Client: How does a nanobody grip a site where greasy side chains lie among charged and polar ones? The target is antibiotic biosynthesis monooxygenase from Actinomycetes.

Target sequence: MSAKIIQYRTRREAAAENRRLVEAVLREAAQVADIQYAAFQQDDGVTFVHIVSQGSAQLTGLASFAEFQRDFDSRVEPGSRTTTTVDVLGLAVAPTPAAAPGA

Starting nanobody: QVQLVESGGGLVQAGGSLRLSCAASGIISRISSVGWYRQAPGKERELVAGIILASGDTYYADSVKGRFTISRDNAKNTVYLQMNSLKPEDTAVYYCAAIDKDSPFDKYWGQGTQVTVSS

Structure prediction before any mutation:
Amino acid sequence: MSAKIIQYRTRREAAAENRRLVEAVLREAAQVADIQYAAFQQDDGVTFVHIVSQGSAQLTGLASFAEFQRDFDSRVEPGSRTTTTVDVLGLAVAPTPAAAPGA
Amino acid sequence: QVQLVESGGGLVQAGGSLRLSCAASGIISRISSVGWYRQAPGKERELVAGIILASGDTYYADSVKGRFTISRDNAKNTVYLQMNSLKPEDTAVYYCAAIDKDSPFDKYWGQGTQVTVSS
Repeated sequence: MSAKIIQYRTRREAAAENRRLVEAVLREAAQVADIQYAAFQQDDGVTFVHIVSQGSAQLTGLASFAEFQRDFDSRVEPGSRTTTTVDVLGLAVAPTPAAAPGA
Repeated sequence: QVQLVESGGGLVQAGGSLRLSCAASGIISRISSVGWYRQAPGKERELVAGIILASGDTYYADSVKGRFTISRDNAKNTVYLQMNSLKPEDTAVYYCAAIDKDSPFDKYWGQGTQVTVSS
């Protein structure tokens, strides 16, 4: 089983919008059992990493993903996007406990 | 591998219509969605319209809503952009792009077709 790791930098002025759009995709994708998708923003505020290990076709069918893609190329610094194909060794994800007050 | 070829561009007077075609070939079963983009001189490429093939859902840029319609013909593996009530600001090179189910952050791009709207 393989996965894709995608990394790119946004223009600084586009980083907040990119994050908002990614968070919308994550919320919608969480409702689809066949999707395994993770996304990260690095501490520089502009570098994003996505890992798609399952359900790429279902991901591309989400309305939130279409919105994310609408002006994606204009948010991304030209030449900064890379894609790496990797073998999946496994995923270890525990259910998140109910959030404690003040967490 | 997927190849996209646009056609149907040309010169038209304001208020007129054109129909663009995006013909797909190769391993077309891998295509999840098709979009039309345009790039005017000195501007960044922008999405005009798109269609998600599995659902049939369509979406449009605000500047073209009500004037442009995206549609598809699965028998011909072709996506169309019907452009009505054309304005000089619609002048651009129009590109079709396709998203691969296995590589959703990458697009296959066509070579582009010029649309010129004269006043």

Consultant: It has to cover nonpolar surface while giving buried polar groups new partners. Every structure and binding effect here is computed, not measured. Numbering runs sequentially along each chain, without an antibody scheme.

Client: In the binder's CDR3, I99 touches target T60 and Q69, while D102 grazes K4 and S56. Binder P104 meets T60 and F65, with a backbone hydrogen bond to Q69. What does I99P/D102E/P104V do?

Consultant: It is predicted to impair binding severely, and no reliable pose emerges. Adding one proline and removing another may reshape the loop, though no edit is isolated.

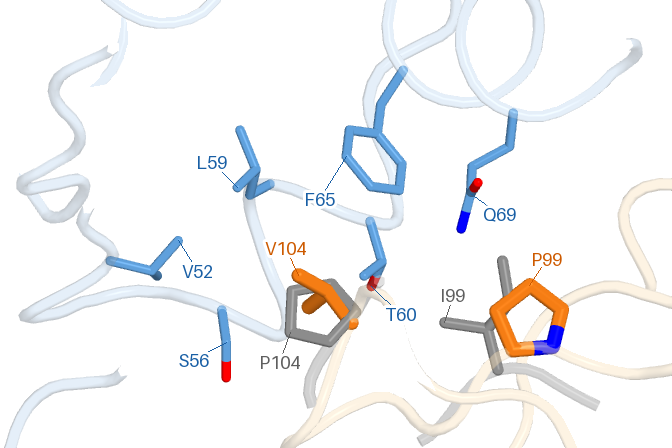
P104V and I99P near target T60, F65 and Q69, with old side chains gray, new ones orange and target residues blue. Each close-up shows one of several predicted models, with close polar atoms joined by dashes; the discussion ignores those that don't recur across predictions.

Client: And S103T/F105I/D106T? Binder S103 skims target K4 and S56, and binder D106 forms a salt bridge with R81. Between them, F105 nestles among target I6, H50, F65, F68 and F72.

Consultant: This variant is computed to be very unfavorable, with no dependable placement. Losing the ring from that largely aromatic pocket, the salt bridge, or both could explain it.

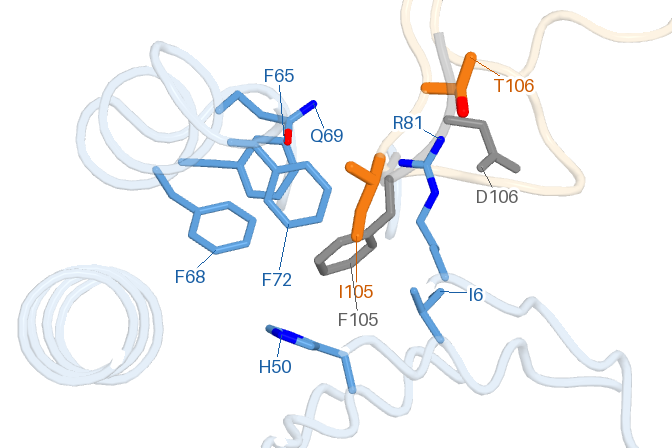
F105I and D106T near target I6, H50, F72 and R81.

Client: What about S32Y/K101Y/P104Y? In CDR1, S32 hydrogen-bonds to target T60. Binder K101 holds target S56 and A57 through its backbone, and P104 rests against T60 and F65.

Consultant: Binding is predicted to be greatly impaired, and the pose is uncertain. Three bulky rings may crowd the target's surface.

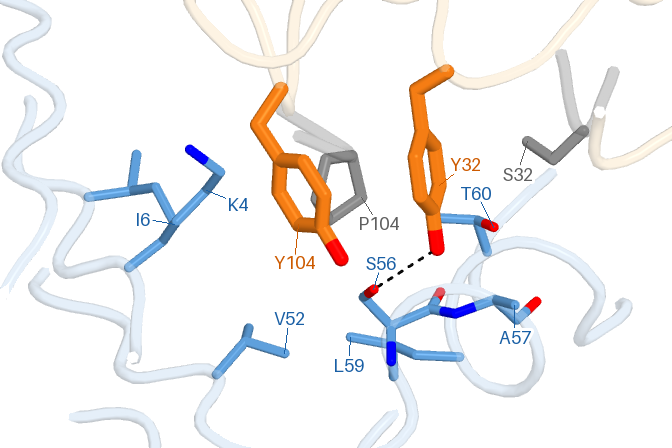
P104Y and S32Y near target V52, S56 and T60.

Client: How does I99L/D102I/S103E fare? Binder I99 meets target T60 and Q69, while the other two only brush K4 and S56.

Consultant: It is predicted to improve binding and becomes the parent, the design that edits build on. L99 additionally reaches target F65, and E103 forms a salt bridge with target K4. Binder F105 now leans on R81, although P104 loses its packing against T60 and F65. Better nonpolar fit and charge pairing may both contribute.

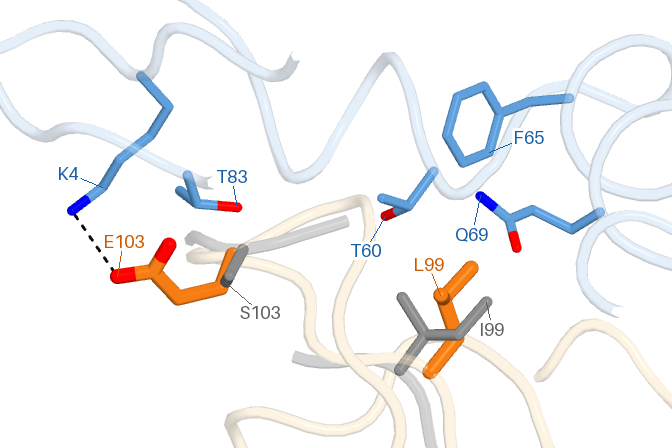
I99L and S103E near target K4, T60, F65 and Q69.

Client: Binder P104 now lies against target V52 and S56. What happens with P104F?

Consultant: The edit is computed to be unfavorable. The ring adds target K4, I6, L59, T60 and F65, but binder E103 loses its packing against K4. Proline's restraint on the backbone may be worth more than the extra contacts.

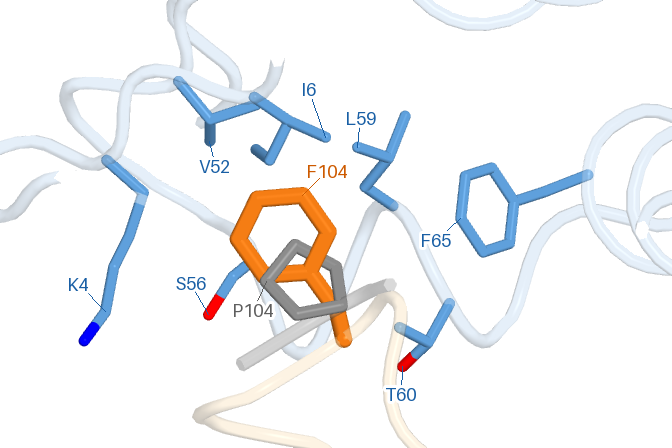
P104F among target K4, I6, L59 and F65.

Client: And R30S/S32A/I102R? Binder R30 has no lasting contact, S32 hydrogen-bonds to target T60, and I102 grazes target K4 and S56.

Consultant: Together they are predicted to impair binding. A32 touches T60 without the hydrogen bond, S30 stays free, and R102 brushes only S56. Binder F105 stops leaning on R81. Arginine near target K4 may be repelled.

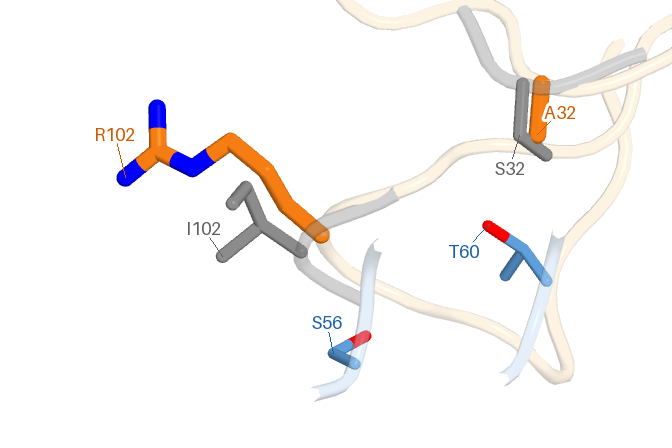
S32A and I102R near target S56 and T60.

Client: In CDR2, Y59 rests on target A66 and R70. What of Y59F/I102T, which also changes that light touch on K4 and S56?

Consultant: The pair is computed to be unfavorable. Both new residues keep the same neighbors, so the contacts don't explain it.

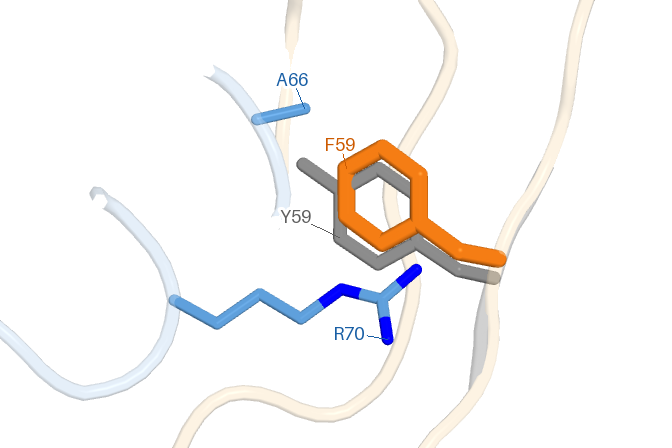
Y59F beside target A66 and R70.

Client: What does S32A do alone, given serine's hydrogen bond to target T60?

Consultant: It is predicted to improve binding and joins the parent. Alanine still touches T60, and binder P104 regains target F65. The hydroxyl may not have repaid the cost of shedding water. This suggests that R30S, I102R or both caused the earlier setback.

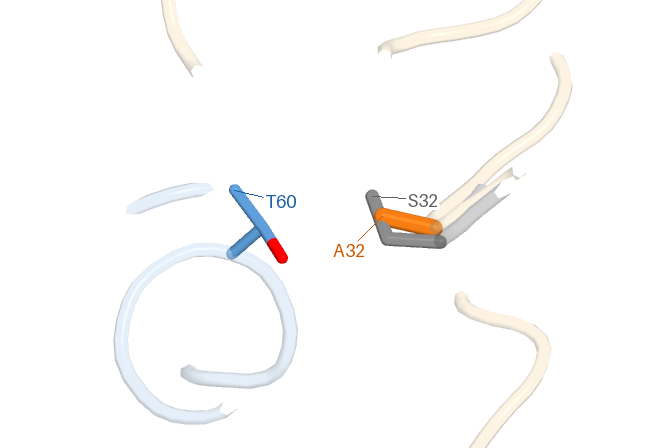
S32A beside target T60.

Client: Binder I52, in CDR2, covers target G61 and A66. How about I52P?

Consultant: Proline here is predicted to impair binding. It makes no sustained contact, and binder Y59 loses A66 too. Isoleucine probably supplies reach and supports its neighbor.

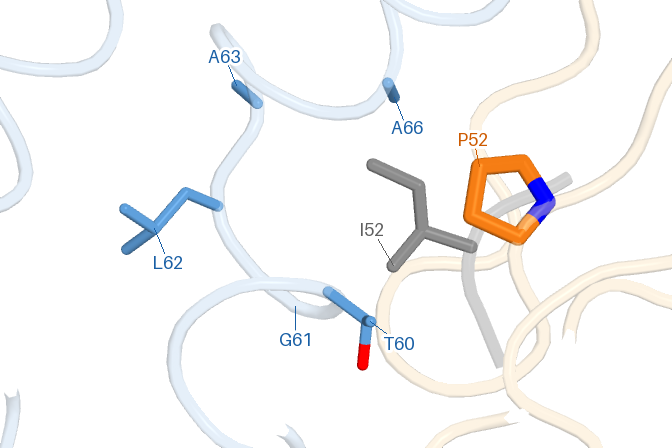
I52P near target G61, A63 and A66.

Client: And D100E, where the binder's aspartate only grazes target T60?

Consultant: It is computed to be strongly unfavorable. Glutamate also grazes T60, but binder P104 loses target F65 and its backbone bond to Q69. The shorter side chain may help hold CDR3 in shape.

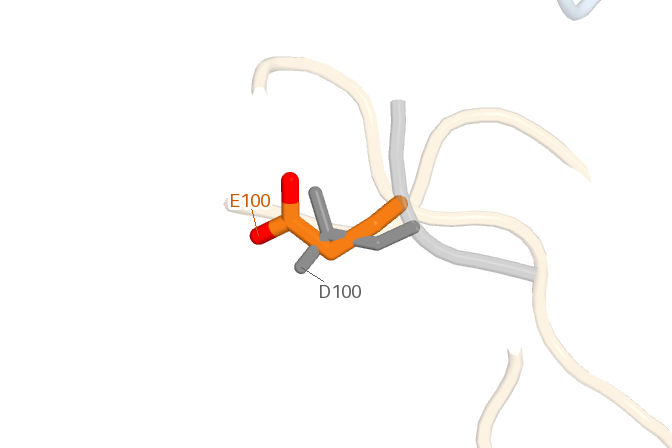
D100E, with no target residue close enough to be drawn.

Client: S33I/V34S/A54R changes CDR1 and CDR2 residues that have no regular target partner. What follows?

Consultant: This variant is computed to be favorable and becomes the parent. I33 reaches target A66 and R54 meets target Q58, while S34 stays out of contact. The wider footprint plausibly outweighs binder K107 losing its hydrogen bond to Q69.

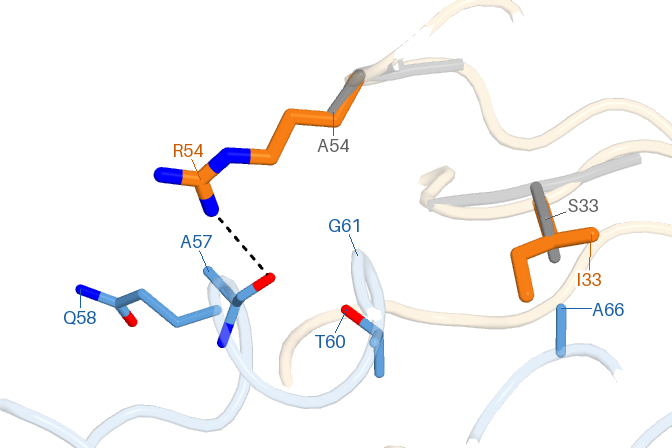
A54R and S33I near target Q58, G61 and A66.

Client: What about L99Y/D106L? Binder L99 touches target T60, F65 and Q69, and D106 pairs with target R81.

Consultant: It is predicted to impair binding sharply. Y99 keeps those neighbors, but L106 cannot form the salt bridge. CDR2 gains contacts, while binder A32 and I33 lose theirs and framework Y37 loses a hydrogen bond to target R70. The missing charge, or a shift forced by tyrosine, could be responsible.

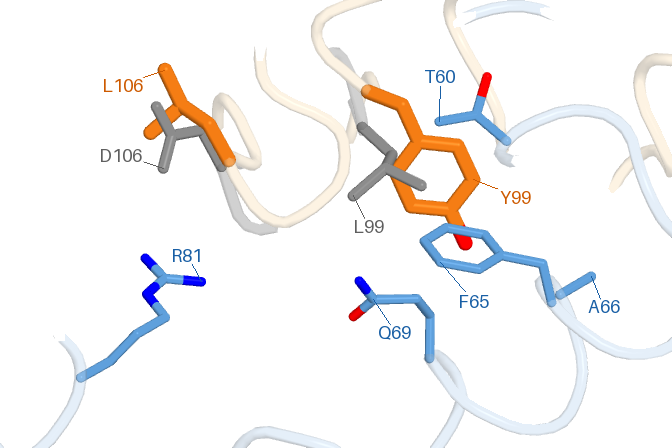
L99Y and D106L near target T60, F65, Q69 and R81.

Client: And A32P/R54H/F105S? Those binder residues meet target T60, Q58 and the aromatic pocket, respectively.

Consultant: The combination is computed to be highly unfavorable, leaving no trustworthy pose. Serine is probably too small and polar for the pocket, though the other edits may share the blame.

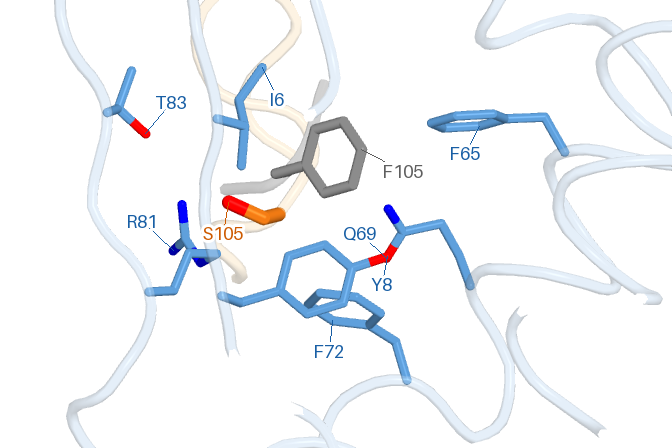
F105S, with the variant laid onto the parent's pose, near target I6, F65 and F72.

Client: Binder I33 touches target A66, Y59 spans target A66 and R70, and K101 meets target S56 and A57. How does I33V/Y59E/K101T do?

Consultant: Binding is predicted to be heavily impaired. E59 gains a salt bridge with R70 and T101 keeps both partners, but V33 makes only glancing contact, and binder F105 loses its backbone bond to R81. The new charge pair seemingly cannot offset losses such as the thinner cover over A66.

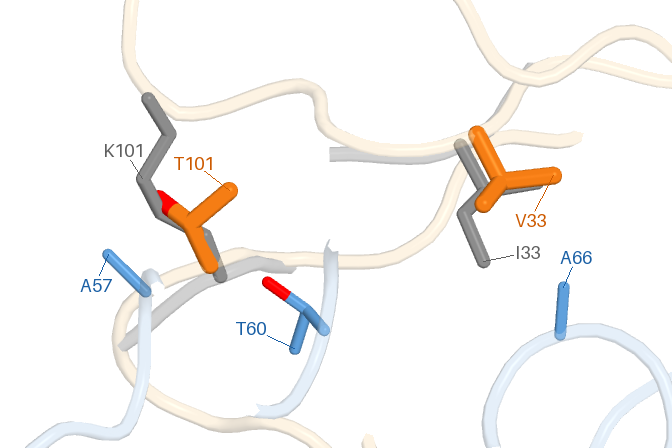
K101T and I33V near target A57, T60 and A66.

Client: What of I102V/F105R/D106N? The binder's I102 backbone bonds to target S56, F105 fills the pocket, and D106 pairs with target R81.

Consultant: It is computed to be very unfavorable, with no convincing placement. A likely cause is putting positive charge in a greasy pocket beside R81 while removing the neighboring acid.

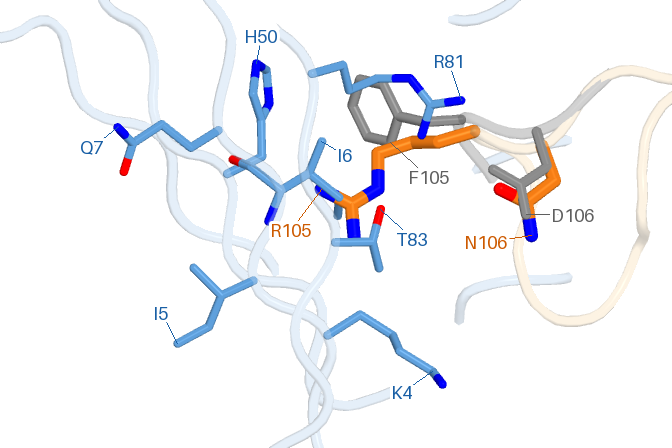
F105R and D106N, with the variant laid onto the parent's pose, near target I6, H50 and R81.

Client: And L53H/D57K? Neither CDR2 residue consistently touches the target.

Consultant: The pair is predicted to improve binding and is carried forward. K57 meets target A63 and binder R54 settles against G61, although Y59 loses target R70. H53 remains free. Broader coverage of this helical patch may help, but neither edit is tested alone.

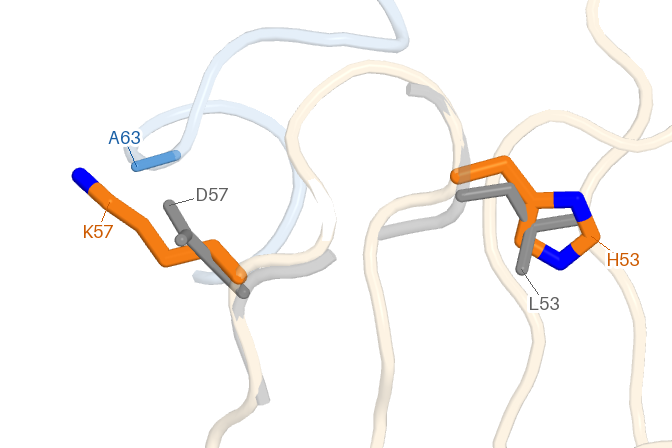
D57K and L53H near target A63.

Client: Binder P104 touches target F65 and bonds to Q69, next to F105 in its pocket. What does P104H/F105T do?

Consultant: It is predicted to impair binding greatly, and the pose is unresolved. The loop presumably loses both stiffness and its nonpolar anchor.

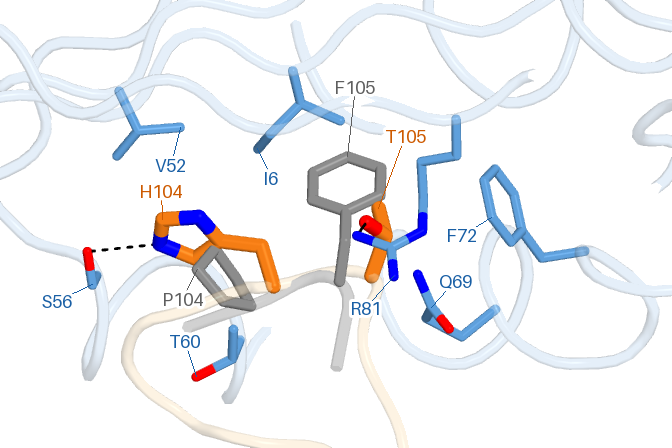
F105T and P104H near target I6, V52, Q69 and F72.

Client: And F105P alone? The binder's phenylalanine occupies the pocket while its backbone bonds to target R81.

Consultant: This edit is computed to be severely unfavorable, with no reliable pose. That isolates position 105 as important, though proline both removes the aromatic ring and alters the backbone.

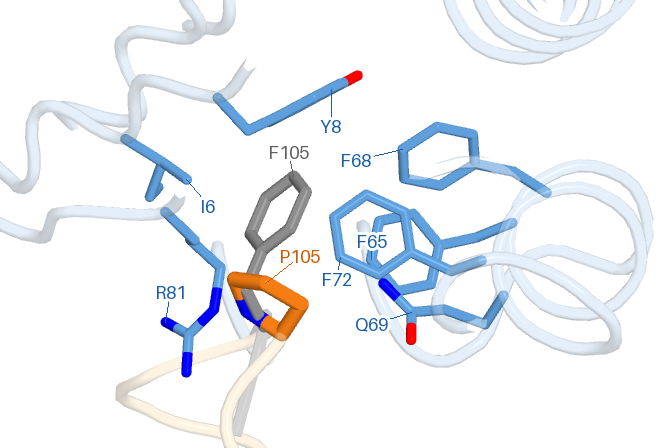
F105P near target I6, F65, F68 and F72.

Client: Which design is best overall, and what does this target want?

Consultant: The best carries S32A/S33I/V34S/L53H/A54R/D57K/I99L/D102I/S103E. It is predicted to bind far better than the start, with a confidently modelled interface.

Final sequence: QVQLVESGGGLVQAGGSLRLSCAASGIISRIAISGWYRQAPGKERELVAGIIHRSGKTYYADSVKGRFTISRDNAKNTVYLQMNSLKPEDTAVYYCAALDKIEPFDKYWGQGTQVTVSS

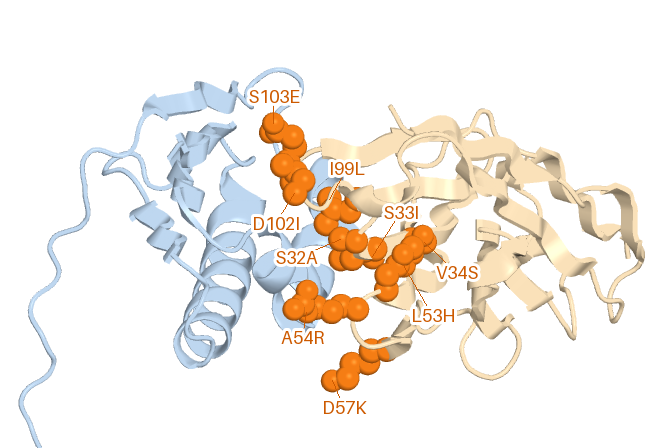
The final complex, with the target pale blue, the binder pale orange and side chains that differ from the start as orange spheres.

Consultant: The predictions favor a CDR3 with F105 in the aromatic pocket, since every variant replacing it fares far worse. Nearby, they favor aliphatic L99, proline at 104 and the short acid D100. Binder E103, D106 and K107 complement the charges of target K4, R81 and D73.

Along the target's helical face, they favor small A32 against T60, nonpolar I33 and I52 with aromatic Y59 over A66, and long R54 and K57 reaching G61 and A63. Several of these arrive in groups, so their individual value is uncertain. The predictions argue against new prolines in the loops, bulky rings at 104, and trading nonpolar cover for charge. An added contact or hydrogen bond is no gain if it unsettles its neighbors.